# Reading the interface of a minibinder and a DUF1579 protein

The target is a DUF1579 domain-containing protein from Chloroflexota: MQTKNDGRNDFDFLLGTWKVHHRRLVERLKGSTDWEEFDGDTVDRKILNGLGNLDENIIHRKTGPVHAISLRLFDPESKEWSIYWSTDLTGTLDVPMIGGFKDGGGEFYSQEVSEGRHIYSRFIWSKITEKSAQWEQAFSEDGGKTWETNWIMEFERA

The starting design is a minibinder of 78 residues: EPLRMAEVNTMVYKALEELAKEGGIKILRFYWYDIFVILIVVEKNGKAYPFYLDAREFREASFAETREILEKVLSKVH

The predicted pose of the binder on its target:
């Protein structure tokens, strides 16, 4: 018996309980070097018989805790992932980040045009080990030619 | 080889941008609603037109074929 690896297990490293250190840029797309730091807790579990995973996390912001979820769904036809985000600040589901894993790292993208302004968003999962991982978010306003990283999460397995 | 969905997203946007410029159409919104649904909203002559596209239909399309599909969609914009 041989398990087919079409990418649906690529988030398996994230299953379980994590302590997360956050670094977040105070002002985005302004060339700022001002970062704030805070911590969080994340629990991720498999759902949909392996076609997805769901985390519940608490982010301990200076202004108080933020409760959030990430919902990750694998599409067996395209063999790509969608990542959705929601928090208790809004109760709405963000448009998904779409992508997948290659060579031990993950890249996920979305884009939006609003009032003539075109912005790309990028997630990168990297530095993945059994007990650690890194996630980062960046924005581009020039079609992906240059990117400003604005949020970094460093995961340590609890 | 079919395009990855992120590549589809980029190609469709570029084709839409060209057609909008050619037709005097303003792009008000462009985003993926989910992995296979792209929402666009365009404006011409003060009127907004929403369209939903199946991103999977573009996975094996060339840029020229992508423009042709979008031309048909935008043919309803006056």
């Amino acid at each position: 018996m041989q398990t087919k690896n079409d990418g649906r297990n690529d988030f398996d490293f994230l299953l379980g309980t994590w302590k997360v250190h956050h670094r977040r840029l105070v002002e985005r797309l302004k060339g700022s070097t001002d970062w704030e730091e805070f911590d969080g807790d994340t629990v991720d579990r498999k759902i949909l018989n392996g076609l997805g995973n769901l985390d519940e996390n608490i982010i301990h912001r200076k202004t108080g805790p933020v409760h959030a979820i990430s919902l990750r769904l694998f599409d067996p036809e395209s063999k790509e992932w969608s990542i959705y985000w929601s928090t208790d600040l809004t109760g709405t589901l963000d448009v998904p980040m779409i992508g997948g894993f290659k060579d031990g790292g993950g890249e996920f993208y979305s884009q939006e045009v609003s009032e003539g302004r075109h912005i790309y968003s990028r997630f990168i999962w990297s530095k993945i080990t059994e007990k650690s991982a890194q996630w980062e978010q960046a924005f581009s306003e020039d079609g992906g030619k240059t990117w400003e990283t604005n949020w970094i999460m460093e995961f340590e397995r609890a | 080889e079919p395009l990855r969905m992120a590549e589809v997203n980029t190609m469709v946007y570029k084709a839409l941008e060209e057609l909008a410029k050619e037709g005097g159409i303003k792009i008000l919104r462009f985003y993926w609603y989910d992995i296979f649904v792209i929402l666009i909203v365009v404006e011409k002559n003060g009127k907004a037109y929403p369209f939903y596209l199946d991103a999977r239909e573009f996975r094996e399309a060339s840029f020229a074929e992508t423009r042709e599909i979008l031309e048909k969609v935008l043919s309803k914009v006056h």

The site lies across several target strands and their adjoining loops. It offers an acidic patch (D75, E77, E80), a largely nonpolar patch (V95, P96, I98, Y109), and a strand running through Q111, E112, V113 and S114.

Each candidate makes one replacement in the incumbent, the best design so far, and is compared with it. Target residues are called such from here on, and all others belong to the binder. Every structure and every shift in binding comes from computation, not measurement.

## The rim of the acidic patch and the strand pairing

Q: Should M5→K be considered a gain-of-binding replacement?

A: No, it is predicted to lose binding. M5, in the first helix, rests against target S78 and E80 and makes a backbone hydrogen bond to the latter. Lysine might seem suited to this acidic area, but the candidate has no reliably modelled placement. Methionine's uncharged chain may matter more here than an opposite charge.

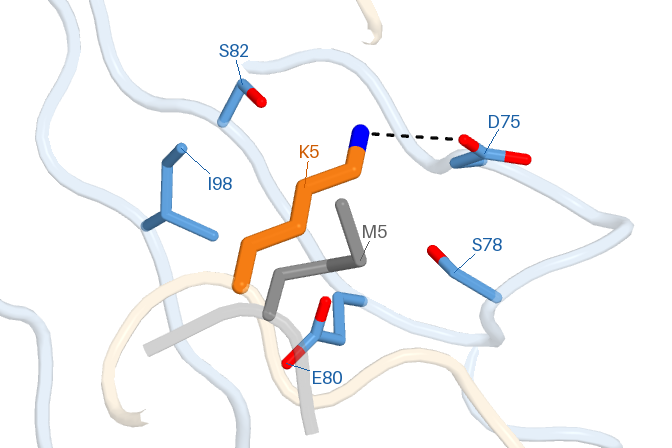
M5→K near target S78, E80 and I98, with the old side chain in gray, the new one in orange and target residues in blue. In every panel, a dashed line is a polar contact in that particular model; only those that persist from model to model count as bonds in the text.

Q: Does R4→S improve binding to the target?

A: No, the prediction is a regression. R4 sits in the loop before the first helix and lies against target E80. With serine, the binder's position becomes uncertain, plausibly because serine has neither the reach nor the positive charge that suits a neighbouring glutamate.

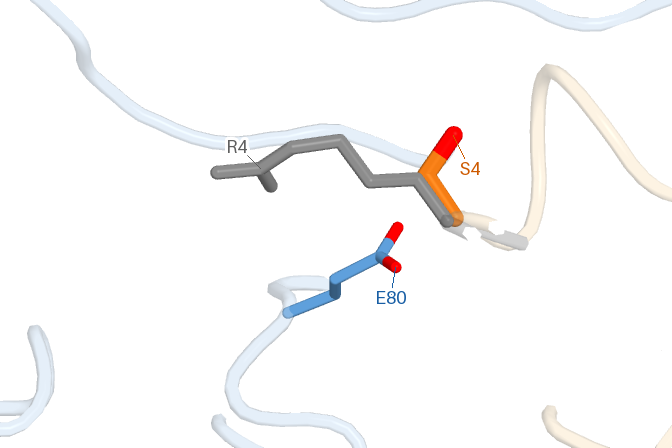
R4→S, overlaid on the incumbent's pose, beside target E80.

Q: What is the binding outcome of F30→H?

A: A predicted reduction. F30, in the first strand, covers target Q111 and V113, and its backbone hydrogen-bonds to that of target V113. No dependable complex emerges with histidine. Its smaller, more polar ring is probably a poorer partner for valine and may shelter the strand pairing less well.

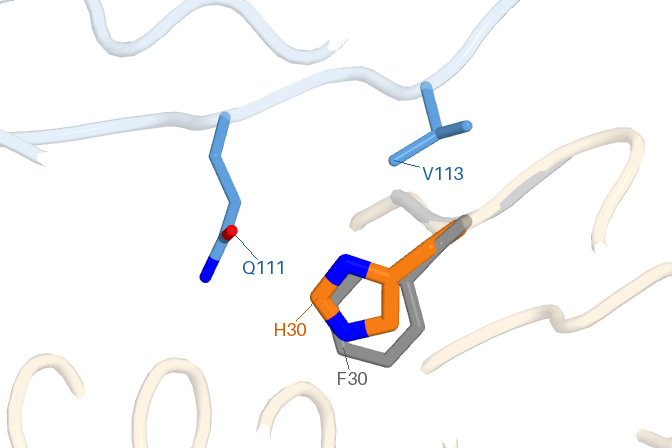
F30→H, overlaid on the incumbent's pose, with target Q111 and V113.

Q: Is there any binding benefit from I35→N?

A: None; it is a computed liability. From its loop, I35 touches target D75, E80 and I98, spanning the acidic and nonpolar patches. The asparagine candidate cannot be placed with confidence, which suggests that this position needs nonpolar surface despite the charges nearby.

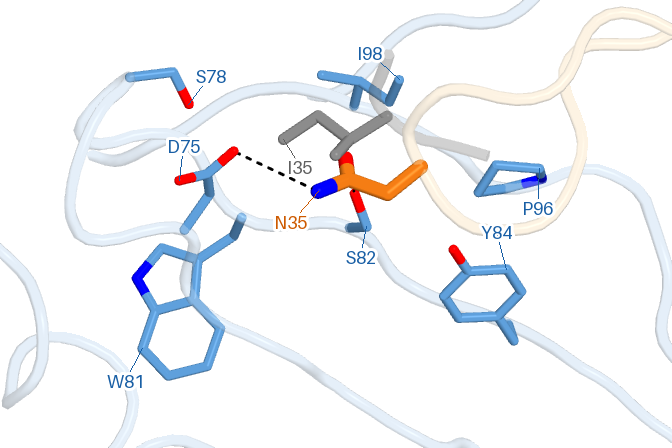
I35→N among target residues including D75, Y84, P96 and I98.

## The helices facing the target

Q: Does A6→K reduce how well the binder holds the target?

A: No, the modelled hold is about the same. A6, in the first helix, only grazes target E80, I98 and Y109, whereas lysine settles against target Y109. M5 gains contact with target I98 and R59 forms a salt bridge with target E80, but both leave target S78. The gains and losses may cancel, and alanine stays.

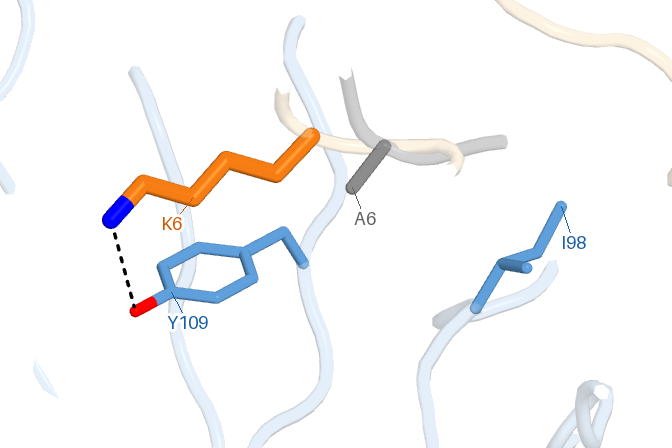
A6→K with target I98 and Y109.

Q: Does M5→N push affinity up or down?

A: Down, by prediction. Methionine's contacts with target S78 and E80 give way to an uncertain binding arrangement. Since both a long, charged side chain and a short, neutral, polar one do worse, methionine's flexible nonpolar bulk is the likely asset.

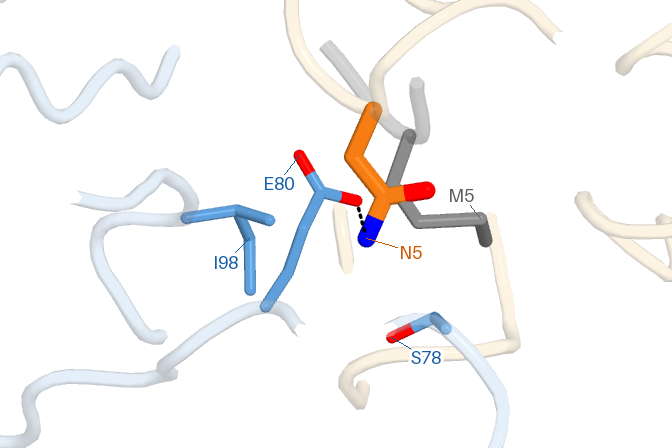
M5→N with target S78, E80 and I98.

Q: Does R56→Y count as a gain in binding?

A: No, it is expected to lose binding. R56, in the second helix, forms a salt bridge with target E77. Tyrosine has no positive charge to sustain that pairing, which may explain why the candidate finds no convincing position on the target.

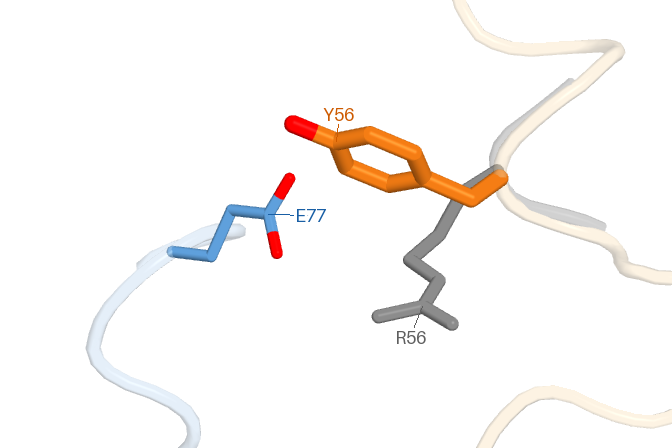
R56→Y, overlaid on the incumbent's pose, beside target E77.

Q: Does A6→P represent an improvement?

A: No; predicted binding is neither better nor worse. Proline presses against target I98 and Y109, which alanine hardly reaches. Meanwhile, target S78 gains contact with F36 and loses it with M5 and R59. Position 6 appears tolerant of quite different shapes, and the starting design remains the incumbent.

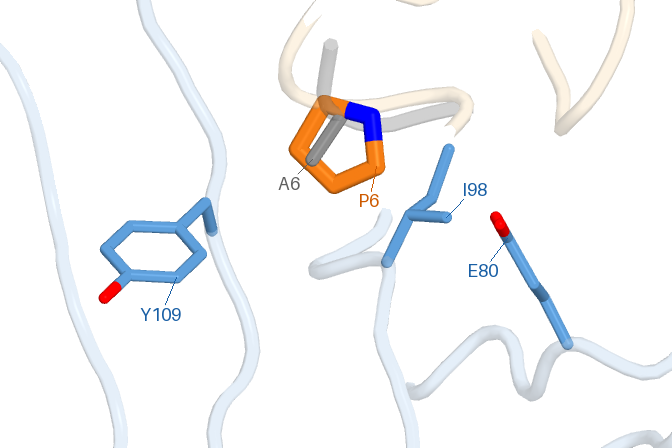
A6→P with target E80, I98 and Y109.

## The first strand and the approach to target E77

Q: What does Y33→V do to binding?

A: It brings a large predicted improvement. Y33, in the first strand, only brushes target P96, and valine is similarly marginal near target Y84 and P96. The new contacts arise elsewhere: A6 meets target Y109 and W32 meets target P96. A compact residue that favors strands may let its neighbours sit better. V33 is carried forward in the new incumbent.

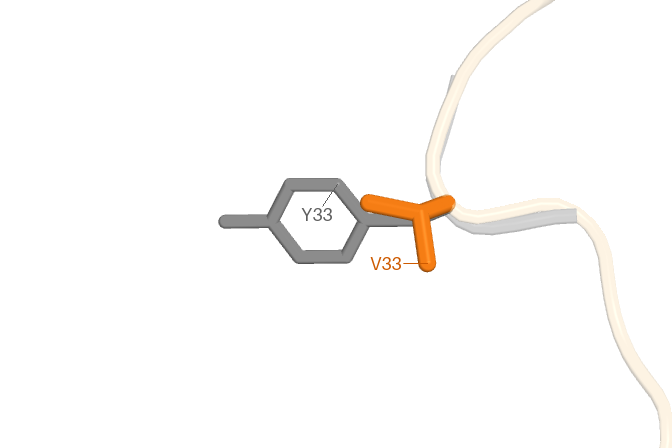
Y33→V, with no target residue near enough to be drawn.

Q: Does R56→K bring any benefit?

A: None; it is predicted to hurt. In this incumbent R56 has no consistent target contact, while lysine lies against target E77 and forms a salt bridge with it. However, R29 loses its contact with target S114. That loss may contribute, but the local contacts do not explain the result.

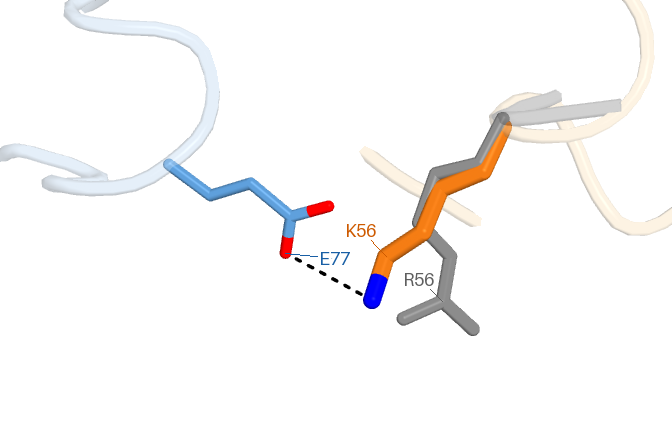
R56→K beside target E77.

Q: Does L28→F loosen the binder's hold?

A: Yes, the computed hold is reduced. At this first-strand position, leucine and phenylalanine both merely skim target V113, S114 and E115. Neighbouring R29 again parts from target S114, so the larger ring may disturb the strand without adding useful contact.

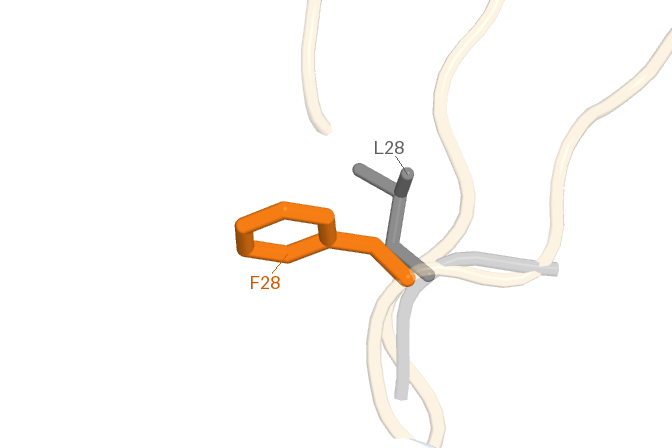
L28→F, with no target residue close enough to show.

## The loop beside target D75 and the strand leading to it

Q: Which way does F36→K move affinity?

A: Up, according to the prediction. F36 places an aromatic ring from the loop against target D75. Lysine makes only glancing contact with target D75 and E77, but its charge probably suits these acidic surroundings better. Near the binder's N-terminus, P2 now meets target G100, L3 meets target E107, and R4 makes a backbone hydrogen bond to target E80. The incumbent now carries V33 and K36.

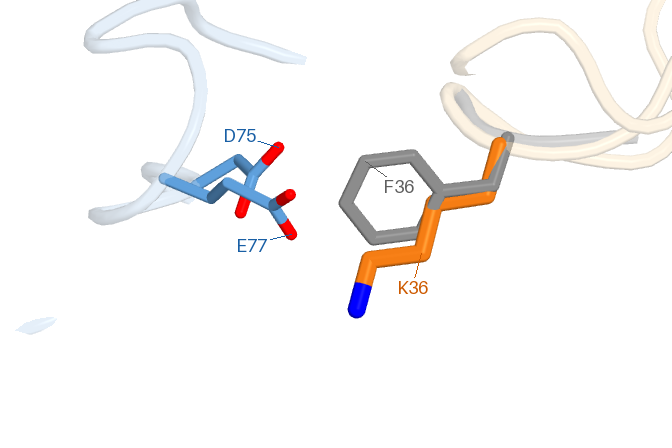
F36→K with target D75 and E77.

Q: Should K36→Y be considered a gain-of-binding replacement?

A: No, the predicted loss is large. Where lysine hardly touches the target, tyrosine lies against target D75 and hydrogen-bonds to it, but the new contacts of P2, L3 and R4 disappear. Both aromatic residues tried here trail lysine, suggesting that charge or flexibility is worth more than close contact.

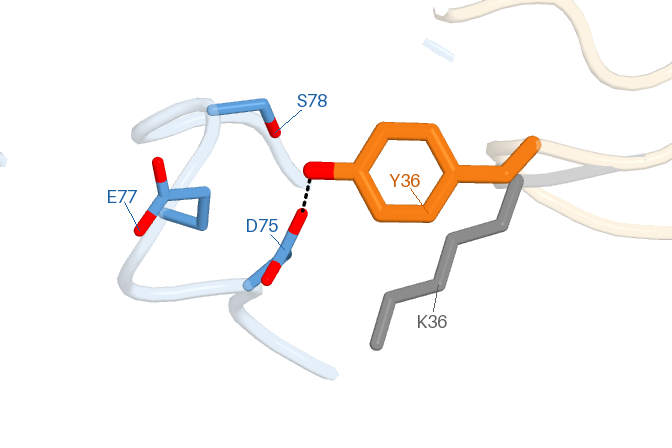
K36→Y with target D75, E77 and S78.

Q: Is D34→L an improvement in binding?

A: No, it is a severe computed regression. D34, at the end of the first strand, only grazes target Y84, P96 and I98, and leucine just grazes the first two. K36 gains a salt bridge with target E77, while the same N-terminal contacts are lost. Direct contacts explain little here; aspartate may help shape the turn into the loop bearing I35.

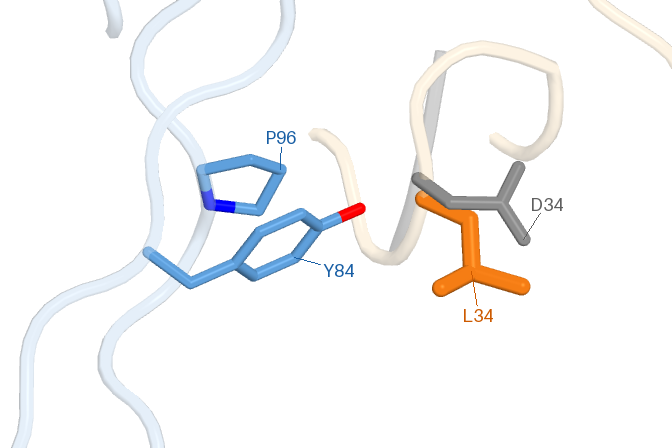
D34→L with target Y84 and P96.

Q: What is the binding outcome of R29→Y?

A: A large predicted reduction. From the first strand, R29 forms a salt bridge with target E112, hydrogen-bonds to the backbone of target V113 and leans on target S114. Tyrosine keeps only the last of these, and the N-terminal contacts go too. Losing arginine's charged, hydrogen-bonding tip is the likely cause.

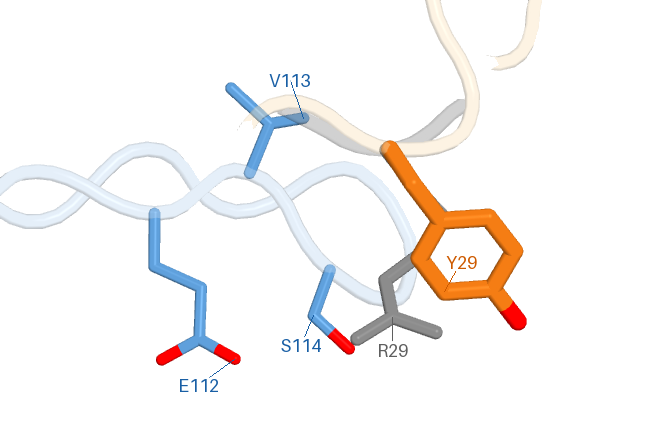
R29→Y with target E112, V113 and S114.

Q: Is there any binding benefit from W32→Q?

A: Yes, a predicted benefit. W32, in the first strand, spreads over target P96, I98 and S110, while glutamine keeps only target I98. Elsewhere M5 reaches target I98, T10 hydrogen-bonds to target Q111, and R56 forms a salt bridge with target D75. Removing the bulky ring may let both helices settle more favorably. The N-terminal contacts gained with K36 vanish here as well, so their loss alone is unlikely to explain the preceding setbacks. Q32 joins the incumbent.

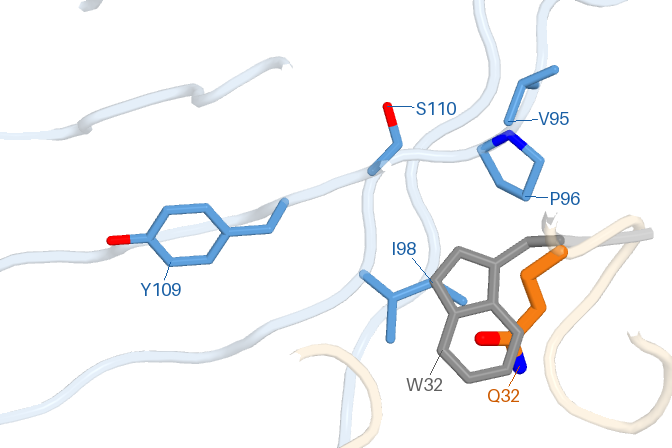
W32→Q with target V95, P96, I98, Y109 and S110.

## The whole interface

The best design combines Y33→V, F36→K and W32→Q. It is predicted to bind far better than the start, and its interface is modelled with confidence.

Its sequence is: EPLRMAEVNTMVYKALEELAKEGGIKILRFYQVDIKVILIVVEKNGKAYPFYLDAREFREASFAETREILEKVLSKVH

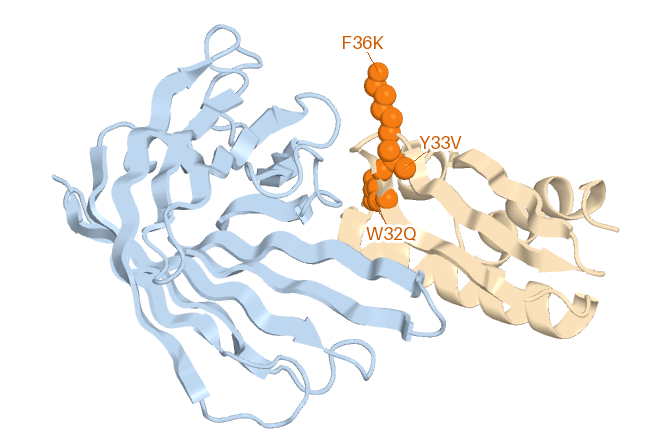
The final complex, with the target in pale blue, the binder in pale orange and side chains that differ from the start as orange spheres.

## What this target wants from a binder

Along the target strand, the predictions favor arginine at position 29 to pair with target E112, and a nonpolar ring at position 30, where the backbone bonds to target V113. Y13 and Y31 add packing, while N9 and T10 engage target Q111, although no candidate tests these four.

Between target I98 and the acidic patch, they favor nonpolar M5 and I35 over the polar replacements tried. Facing target D75 and E77, they favor positive charge, with lysine at 36 and specifically arginine at 56. Near the nonpolar patch, V33 and Q32 are preferred to large aromatics. D34 and L28 are best kept despite their scant contact, while position 6 accepts alanine, lysine or proline.

The predictions argue against the aromatic residues tried at 28, 29, 36 and 56. They also caution against judging a replacement by one new hydrogen bond or salt bridge, since several candidates gain such a bond and are still expected to bind less well.